# Reshaping a nanobody against Methanococcus maripaludis MsrA

The target was the peptide methionine sulfoxide reductase MsrA: MTNTETAVFGMGCFWSAEELFRKINGVISTEVGFMGGNIKNPTYGQVCRGRSGHIEVVNIIYNPKILKYDDLLELFWNNHDPTTPNRQGWDVGEQYSSHIFYFTEEQKLLAEKSFEKIQKNSELKIVTAIRKASDFFPAEEYHQKYFMKKNNCILNF

The starting binder was a 119-residue nanobody: QVQLVESGGGLVQAGGSLRLSCTASGRTFIILKMAWFRQAPGKEREFLATVNRVTGSRYYMDSVKGRFTISRDKGKNTVYLQMDSLKPEDTAVYYCTAKPAEEGEWSYWGQGTQVTVSS

The predicted pose of the binder on its target:
Amino acid sequence: MTNTETAVFGMGCFWSAEELFRKINGVISTEVGFMGGNIKNPTYGQVCRGRSGHIEVVNIIYNPKILKYDDLLELFWNNHDPTTPNRQGWDVGEQYSSHIFYFTEEQKLLAEKSFEKIQKNSELKIVTAIRKASDFFPAEEYHQKYFMKKNNCILNF
Amino acid sequence: QVQLVESGGGLVQAGGSLRLSCTASGRTFIILKMAWFRQAPGKEREFLATVNRVTGSRYYMDSVKGRFTISRDKGKNTVYLQMDSLKPEDTAVYYCTAKPAEEGEWSYWGQGTQVTVSS
Repeated sequence: MTNTETAVFGMGCFWSAEELFRKINGVISTEVGFMGGNIKNPTYGQVCRGRSGHIEVVNIIYNPKILKYDDLLELFWNNHDPTTPNRQGWDVGEQYSSHIFYFTEEQKLLAEKSFEKIQKNSELKIVTAIRKASDFFPAEEYHQKYFMKKNNCILNF
Repeated sequence: QVQLVESGGGLVQAGGSLRLSCTASGRTFIILKMAWFRQAPGKEREFLATVNRVTGSRYYMDSVKGRFTISRDKGKNTVYLQMDSLKPEDTAVYYCTAKPAEEGEWSYWGQGTQVTVSS
């Protein structure tokens, strides 16, 4: 029986996004990759060259008995700048755009509600795209859990 | 570079309240998040709460949720930690820290302010 749900976010470099979520109690697994673009089975290089339409995303499988989608949305909004079109910090390009990819109508409604809440508290326009999830294309293995493989990931931030 | 200055620490009775302040100066436009940590003697530094400077989104550790409130002053580079229902186990040095948008690490730290909760 399924006790799992899936959430997908674009919030800049997917290495940092995966590191954030993989440490959260209730997250079962994470995988980094691409979503939303026109190229099937894209390589990291194809996406980096631009014009693919793909967004760098973290794919999160979680236990809804422990974590709620709203909890994941709070982490999403807290851990990037959602006011910079086609960019996150020094990472310039459409692939680094702020995105919420929803799978269900409930996720869509919760994402939209959270967007309105964040916009009320922000002096700048929130440019996050809220889009229906499409095919997820995993990135190459060396991109998966990049910071865990490099660093000891004990601290919960 | 960014400088952080904490204030508002002190001695308070159990059950009481205290408000800590942290003011950032310098190149504050680079800051994505500000946070509070604490460190009791002989223990590791513990994350408490954070606020995204741009969006106002807030996040708390379970141990302090409901008792502590992080906030920011719009248009200023000051964050606050409102601490209510204080317990002796909240006694610690409290640190303000900031994370730049460009890096994933807490790169700037204040000097810390002592909070002592007596029974």

The site was largely made of loops, with helices alongside. It took in the target's stretch from Trp77 to Pro82, a helix bearing Ile118 and Asn121, and a loop carrying Gln88, Gly89 and Trp90. At the outset, the nanobody's CDR1 and CDR2 gathered around the first stretch, while CDR3 reached the Trp90 loop.

Residues are numbered sequentially along each chain, not by an antibody scheme. All structures and binding outcomes described here were computed, and none was measured at the bench.

## Round 1: P100V

The CDR3 mutation P100V ranked worse than the starting design, which remained the incumbent. The binder's Pro100 had no consistent contact with the target, yet with valine the complex could not be placed reliably. Proline restricts the backbone, so it may have helped to shape the loop.

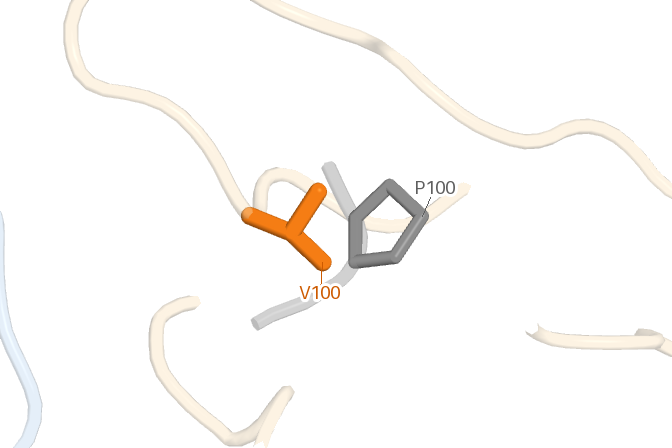
P100V is shown with the old side chain in gray and the new in orange; target residues, blue in close-ups, lie too far away to appear. Throughout, dashed lines are the polar contacts of just the one model drawn; the discussion ignores those that don't recur across predictions.

## Round 2: R58T

Computed binding went down with R58T, in CDR2. Arginine had only grazed the target's Glu74 and Asn78, and the threonine variant gave no dependable pose. Losing a positive charge near that glutamate might have mattered, though such faint contacts were weak evidence.

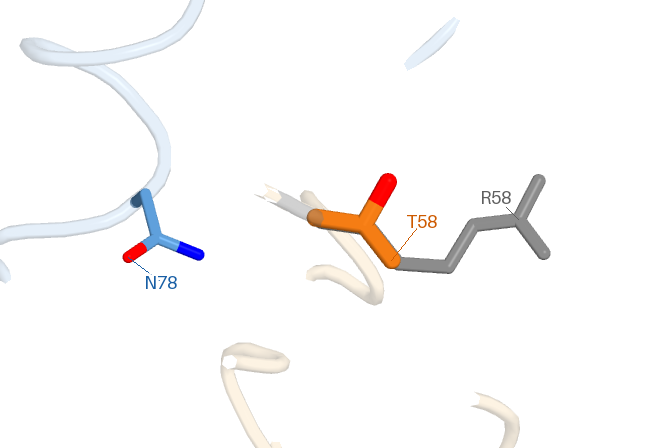
R58T is shown near target Asn78, with the variant laid onto the earlier pose.

## Round 3: R58Y

R58Y put an aromatic ring at the same position and was predicted to bind worse than the incumbent. Its placement was also uncertain. Neither a small nor a large neutral residue had replaced arginine successfully, which suggested a role for its charge or flexible reach. The binder kept Arg58.

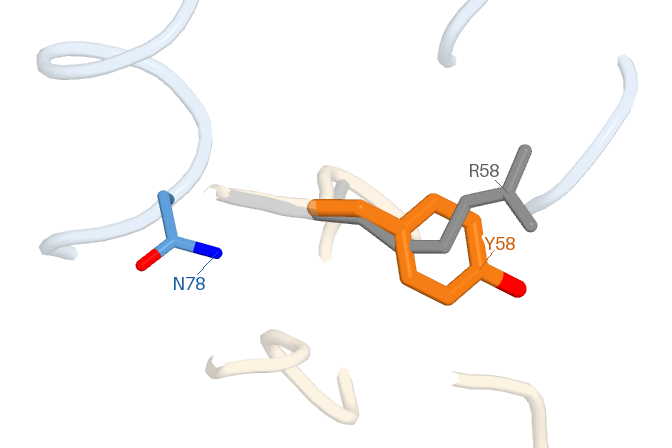
R58Y is overlaid on the earlier pose beside target Asn78.

## Round 4: E102G

E102G, in CDR3, ranked better and became the incumbent. Glutamate had lain against the target's Gly89 and Trp90, hydrogen bonding to the latter. Glycine instead used its backbone to hydrogen bond with target Ser16 and Gln88, and the nanobody shifted.

In the new pose, CDR1 took over the Trp90 loop: its Arg27 met the tryptophan, and its Ile30 covered both that residue and target Gly89. In exchange, binder Lys33 lost its hydrogen bond to target Asn78, and binder Asn52 lost its packing there and its bond to the target's Trp77 backbone. Removing the side chain probably allowed a closer approach that outweighed these losses.

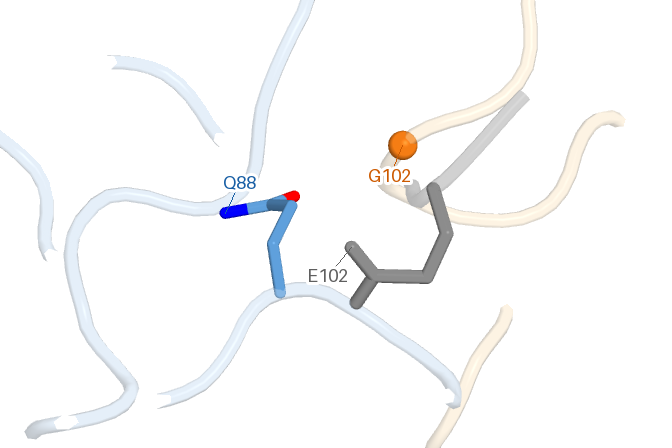
E102G is shown near target Gln88, with the old binder laid onto the new pose.

## Round 5: T55I and E103G

The pairing of T55I in CDR2 with E103G in CDR3 was superior by the score, and both were carried forward. Threonine had hydrogen bonded to target Asn78 and touched Ile118. Isoleucine gave up that bond but rested against target Trp77, Asn78 and Ile118, a partly hydrophobic patch suited to an aliphatic side chain.

The binder's Glu103 had only brushed target Ser16 and Trp90, and glycine made no lasting contact. Elsewhere, binder Ser57 gained a hydrogen bond to target Asn78, while binder Arg53 lost a salt bridge to target Asp81 and binder Gly102 its bond to target Gln88. This round alone could not divide the credit between the mutations.

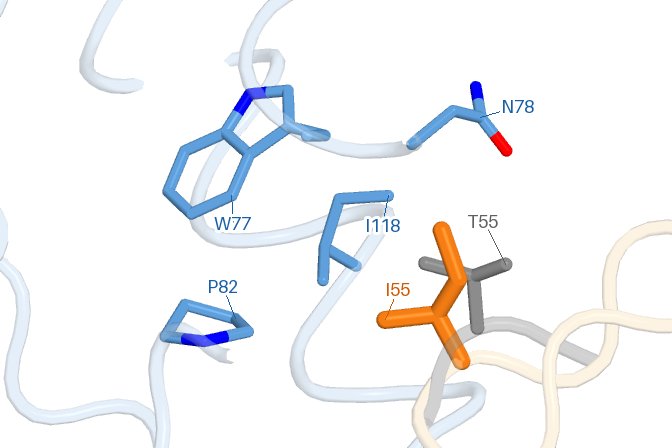
T55I is shown among target Trp77, Asn78, Pro82 and Ile118.

## Round 6: I30T and L32F

Two CDR1 mutations, I30T and L32F, together ranked far worse and were dropped. In the incumbent, Ile30 lay on target Gly89 and Trp90, and Leu32 on target Asn79 and His80. The variant had no trustworthy pose. Threonine may have weakened a nonpolar contact, or phenylalanine may have crowded its neighbours, but the effects could not be separated.

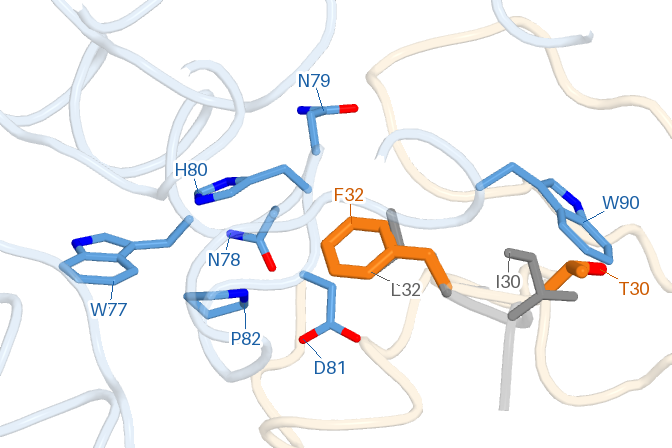
I30T and L32F are shown with the target's Trp77 to Pro82 stretch and Trp90.

## Round 7: L32I

With L32I alone, computed binding fell steeply. Leucine had fitted against the target's Asn79 and His80, whereas its isomer left the complex without a reliable arrangement. Since size and hydrophobicity hardly changed, shape was the likely cause: isoleucine branches closer to the backbone.

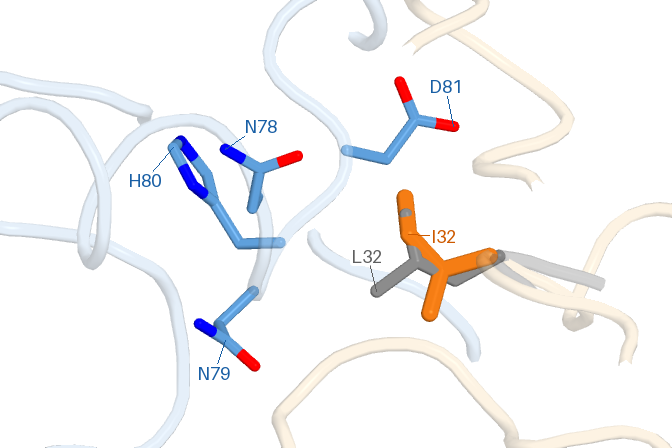
L32I is shown beside target Asn78, Asn79, His80 and Asp81.

## Round 8: R27A and A101Y

Combining R27A in CDR1 with A101Y in CDR3 gave a design predicted to bind far worse. Binder position 27 still touched target Trp90 as alanine. The binder's Ala101 had skimmed target Asp81, Gln88 and Gly89, and tyrosine pressed against the last two and hydrogen bonded to their backbone. A salt bridge also appeared between binder Arg72 and target Glu123. These added contacts did not explain the decline, and either mutation could have contributed.

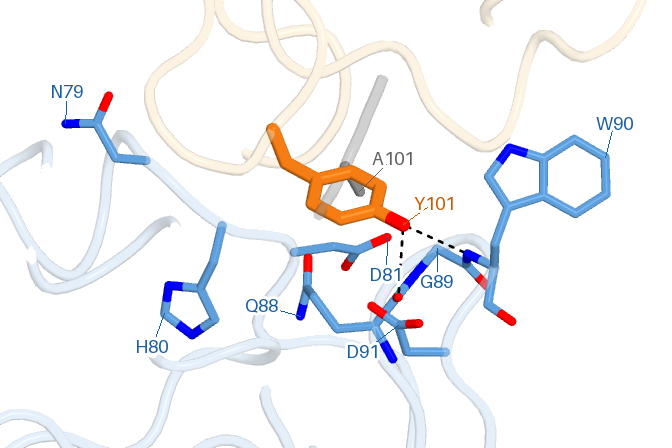
A101Y is shown with nearby target residues, including Asp81, Gln88, Gly89 and Trp90.

## Round 9: G102S

G102S added a small side chain to CDR3 and was inferior by the score. The incumbent's glycine made only glancing contact with target Ser16 and Gln88, while serine hydrogen bonded to the backbone of target Gln88 and Trp90. Glycine had now outranked both glutamate and serine, suggesting that its small size or backbone freedom mattered more than side-chain bonds.

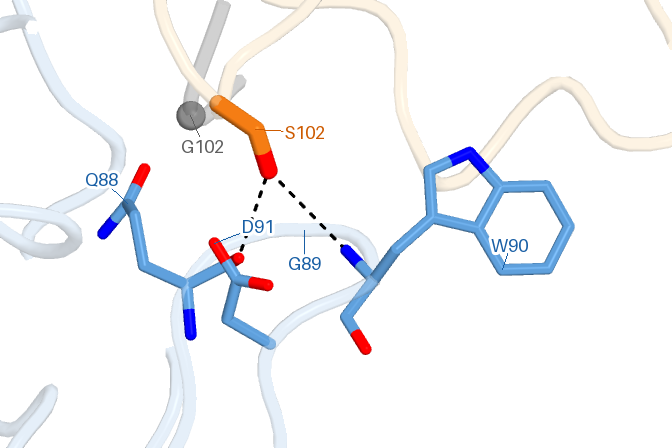
G102S is shown against the target loop from Gln88 to Asp91.

## Round 10: I30F and S57T

The variant carrying I30F in CDR1 and S57T in CDR2 ranked worse. Phenylalanine covered target Gly89 and Trp90 as isoleucine had, and threonine kept the hydrogen bond to target Asn78 while adding some packing. However, the binder's Phe29 lost contact with target Trp90. The new ring may have displaced its neighbour, although an effect of S57T could not be excluded.

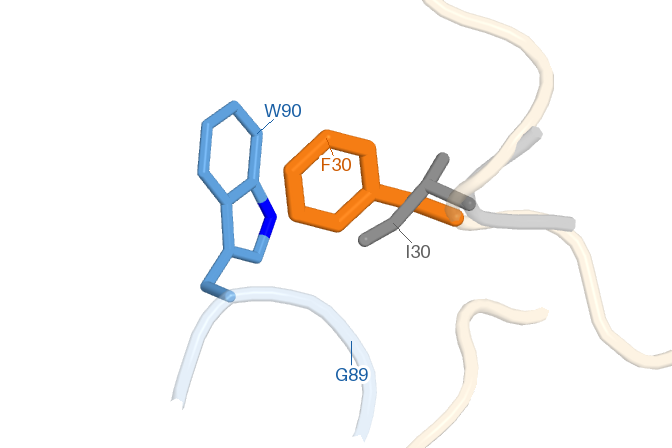
I30F is shown next to target Gly89 and Trp90.

## Round 11: I30G

Removing the side chain with I30G lowered computed binding. Where isoleucine had rested on target Gly89 and Trp90, glycine scarcely reached the tryptophan. A new salt bridge between binder Lys74 and target Glu123 apparently did not make up for the lost nonpolar contact.

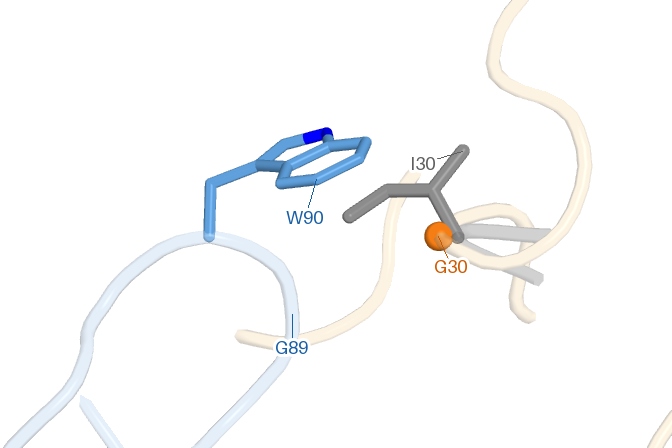
I30G is shown with target Gly89 and Trp90.

## Round 12: A101V

A101V, in CDR3, was far inferior to the incumbent by the score. Valine sat against target Gln88 and Gly89, which alanine had only skimmed. This single mutation showed that extra bulk here could be costly by itself, in keeping with the tyrosine variant. A larger residue probably hindered the seating of CDR3 against the target loop.

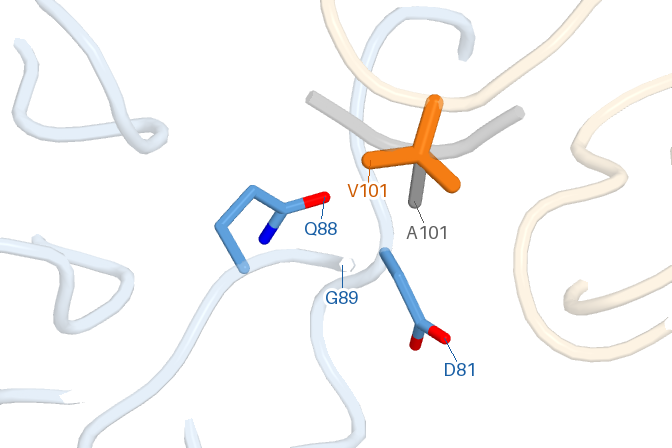
A101V is shown near target Asp81, Gln88 and Gly89.

## Round 13: I55T

The CDR2 reversion I55T was predicted to bind worse, so isoleucine stayed. Threonine still touched target Trp77, Asn78 and Ile118 and restored the hydrogen bond to the asparagine. The backbones of binder Gly75 and Gly102 also gained bonds to target Glu123 and Gln88, respectively. The reversion isolated one half of round 5 and showed that isoleucine contributed in its own right, presumably by covering the hydrophobic patch more fully.

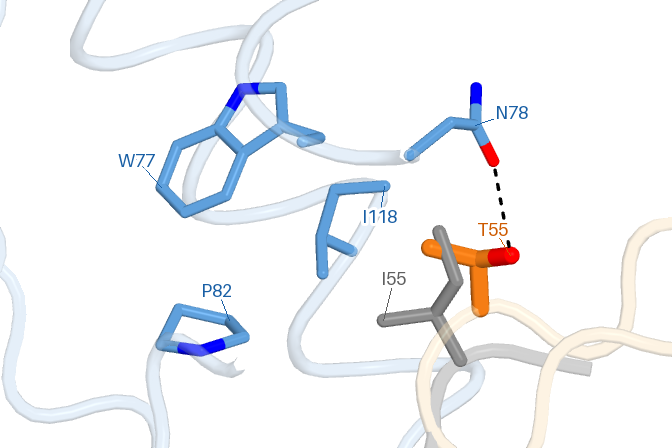
I55T is shown among target Trp77, Asn78, Pro82 and Ile118.

## Round 14: I30M

I30M, in CDR1, ranked worse. Methionine reached the same target residues as isoleucine, Gly89 and Trp90, so the contacts offered no explanation. Taken with the other substitutions here, the result suggested a preference for a compact, branched hydrophobic side chain.

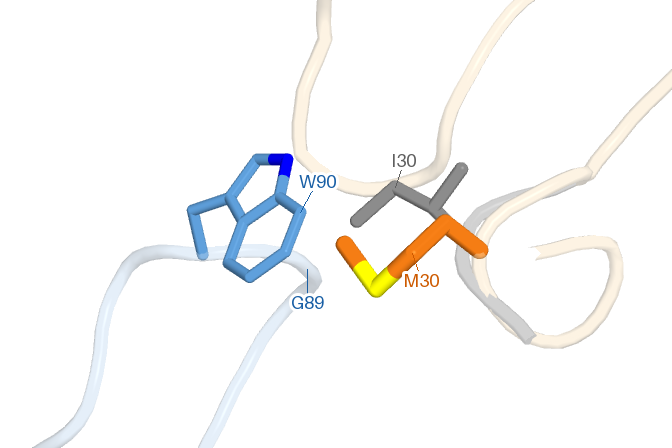
I30M is shown beside target Gly89 and Trp90.

## Round 15: S57N and A101Y

When S57N in CDR2 was paired with A101Y in CDR3, computed binding dropped sharply. The incumbent's Ser57 hydrogen bonded to target Asn78, and its Ala101 lay just within reach of target Asp81, Gln88 and Gly89. The variant could not be positioned with confidence. Tyrosine was the likelier cause, since every design with a larger residue there had fared badly, but S57N was not tested alone.

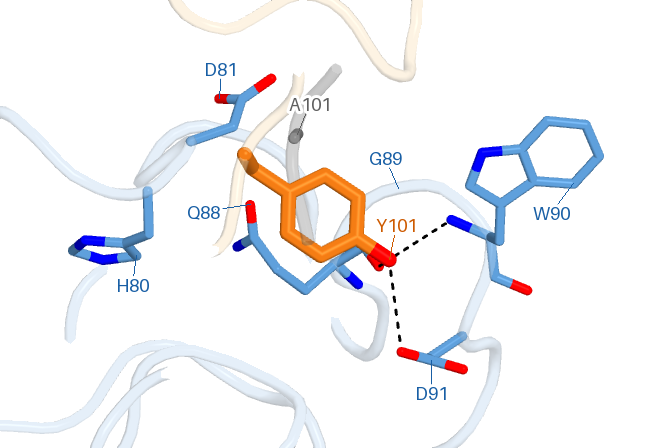
A101Y is shown with target His80, Asp81 and the loop from Gln88 to Asp91.

## Round 16: G104I

G104I, in CDR3, was predicted to bind better and became the incumbent. Glycine had made no persistent contact, whereas isoleucine settled against Ser16 and Phe147, both in target helices. The gain plausibly came from extending the interface onto the nonpolar phenylalanine ring.

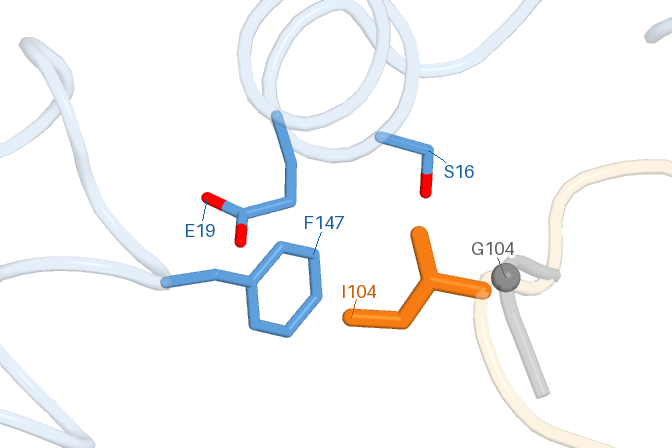
G104I is shown with target Ser16, Glu19 and Phe147.

## The final design and what the predictions favored

The best design overall carried T55I, E102G, E103G and G104I: QVQLVESGGGLVQAGGSLRLSCTASGRTFIILKMAWFRQAPGKEREFLATVNRVIGSRYYMDSVKGRFTISRDKGKNTVYLQMDSLKPEDTAVYYCTAKPAGGIEWSYWGQGTQVTVSS

It ranked far better than the starting nanobody, and its interface was predicted with moderate confidence.

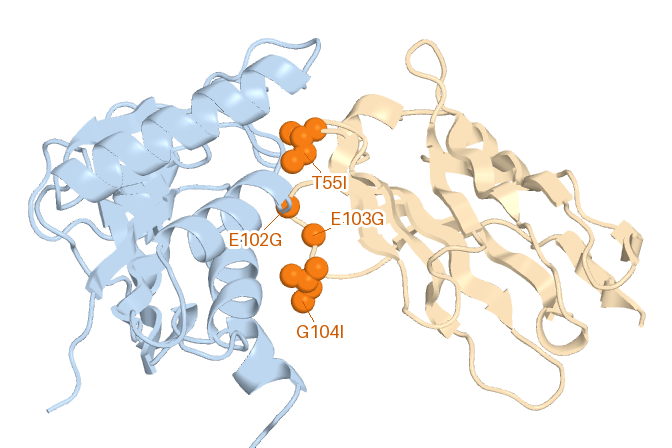
The final complex is shown with the target in pale blue, the binder in pale orange and the side chains that differ from the start as orange spheres.

The predictions favored aliphatic side chains on three patches of MsrA: binder Ile30 on target Gly89 and Trp90, binder Ile55 on target Trp77 and Ile118, and binder Ile104 on target Ser16 and Phe147. The binder's Leu32 lay along target Asn79 to Asp81, where even its isomer was poorly tolerated. Hydrogen bonds from binder Lys33, Asn52 and Ser57 to the target's Asn78 and Asn79 pair accompanied this packing, though their individual worth was not isolated.

Near the target's Gln88 loop, the predictions favored very small binder residues, alanine at 101 and glycine at 102. They also favored keeping the binder's Pro100 and Arg58, despite little direct contact. The changes to avoid were added bulk at binder positions 101 and 102, reshaped side chains at 30 and 32, and a trade of hydrophobic cover for a hydrogen bond at 55.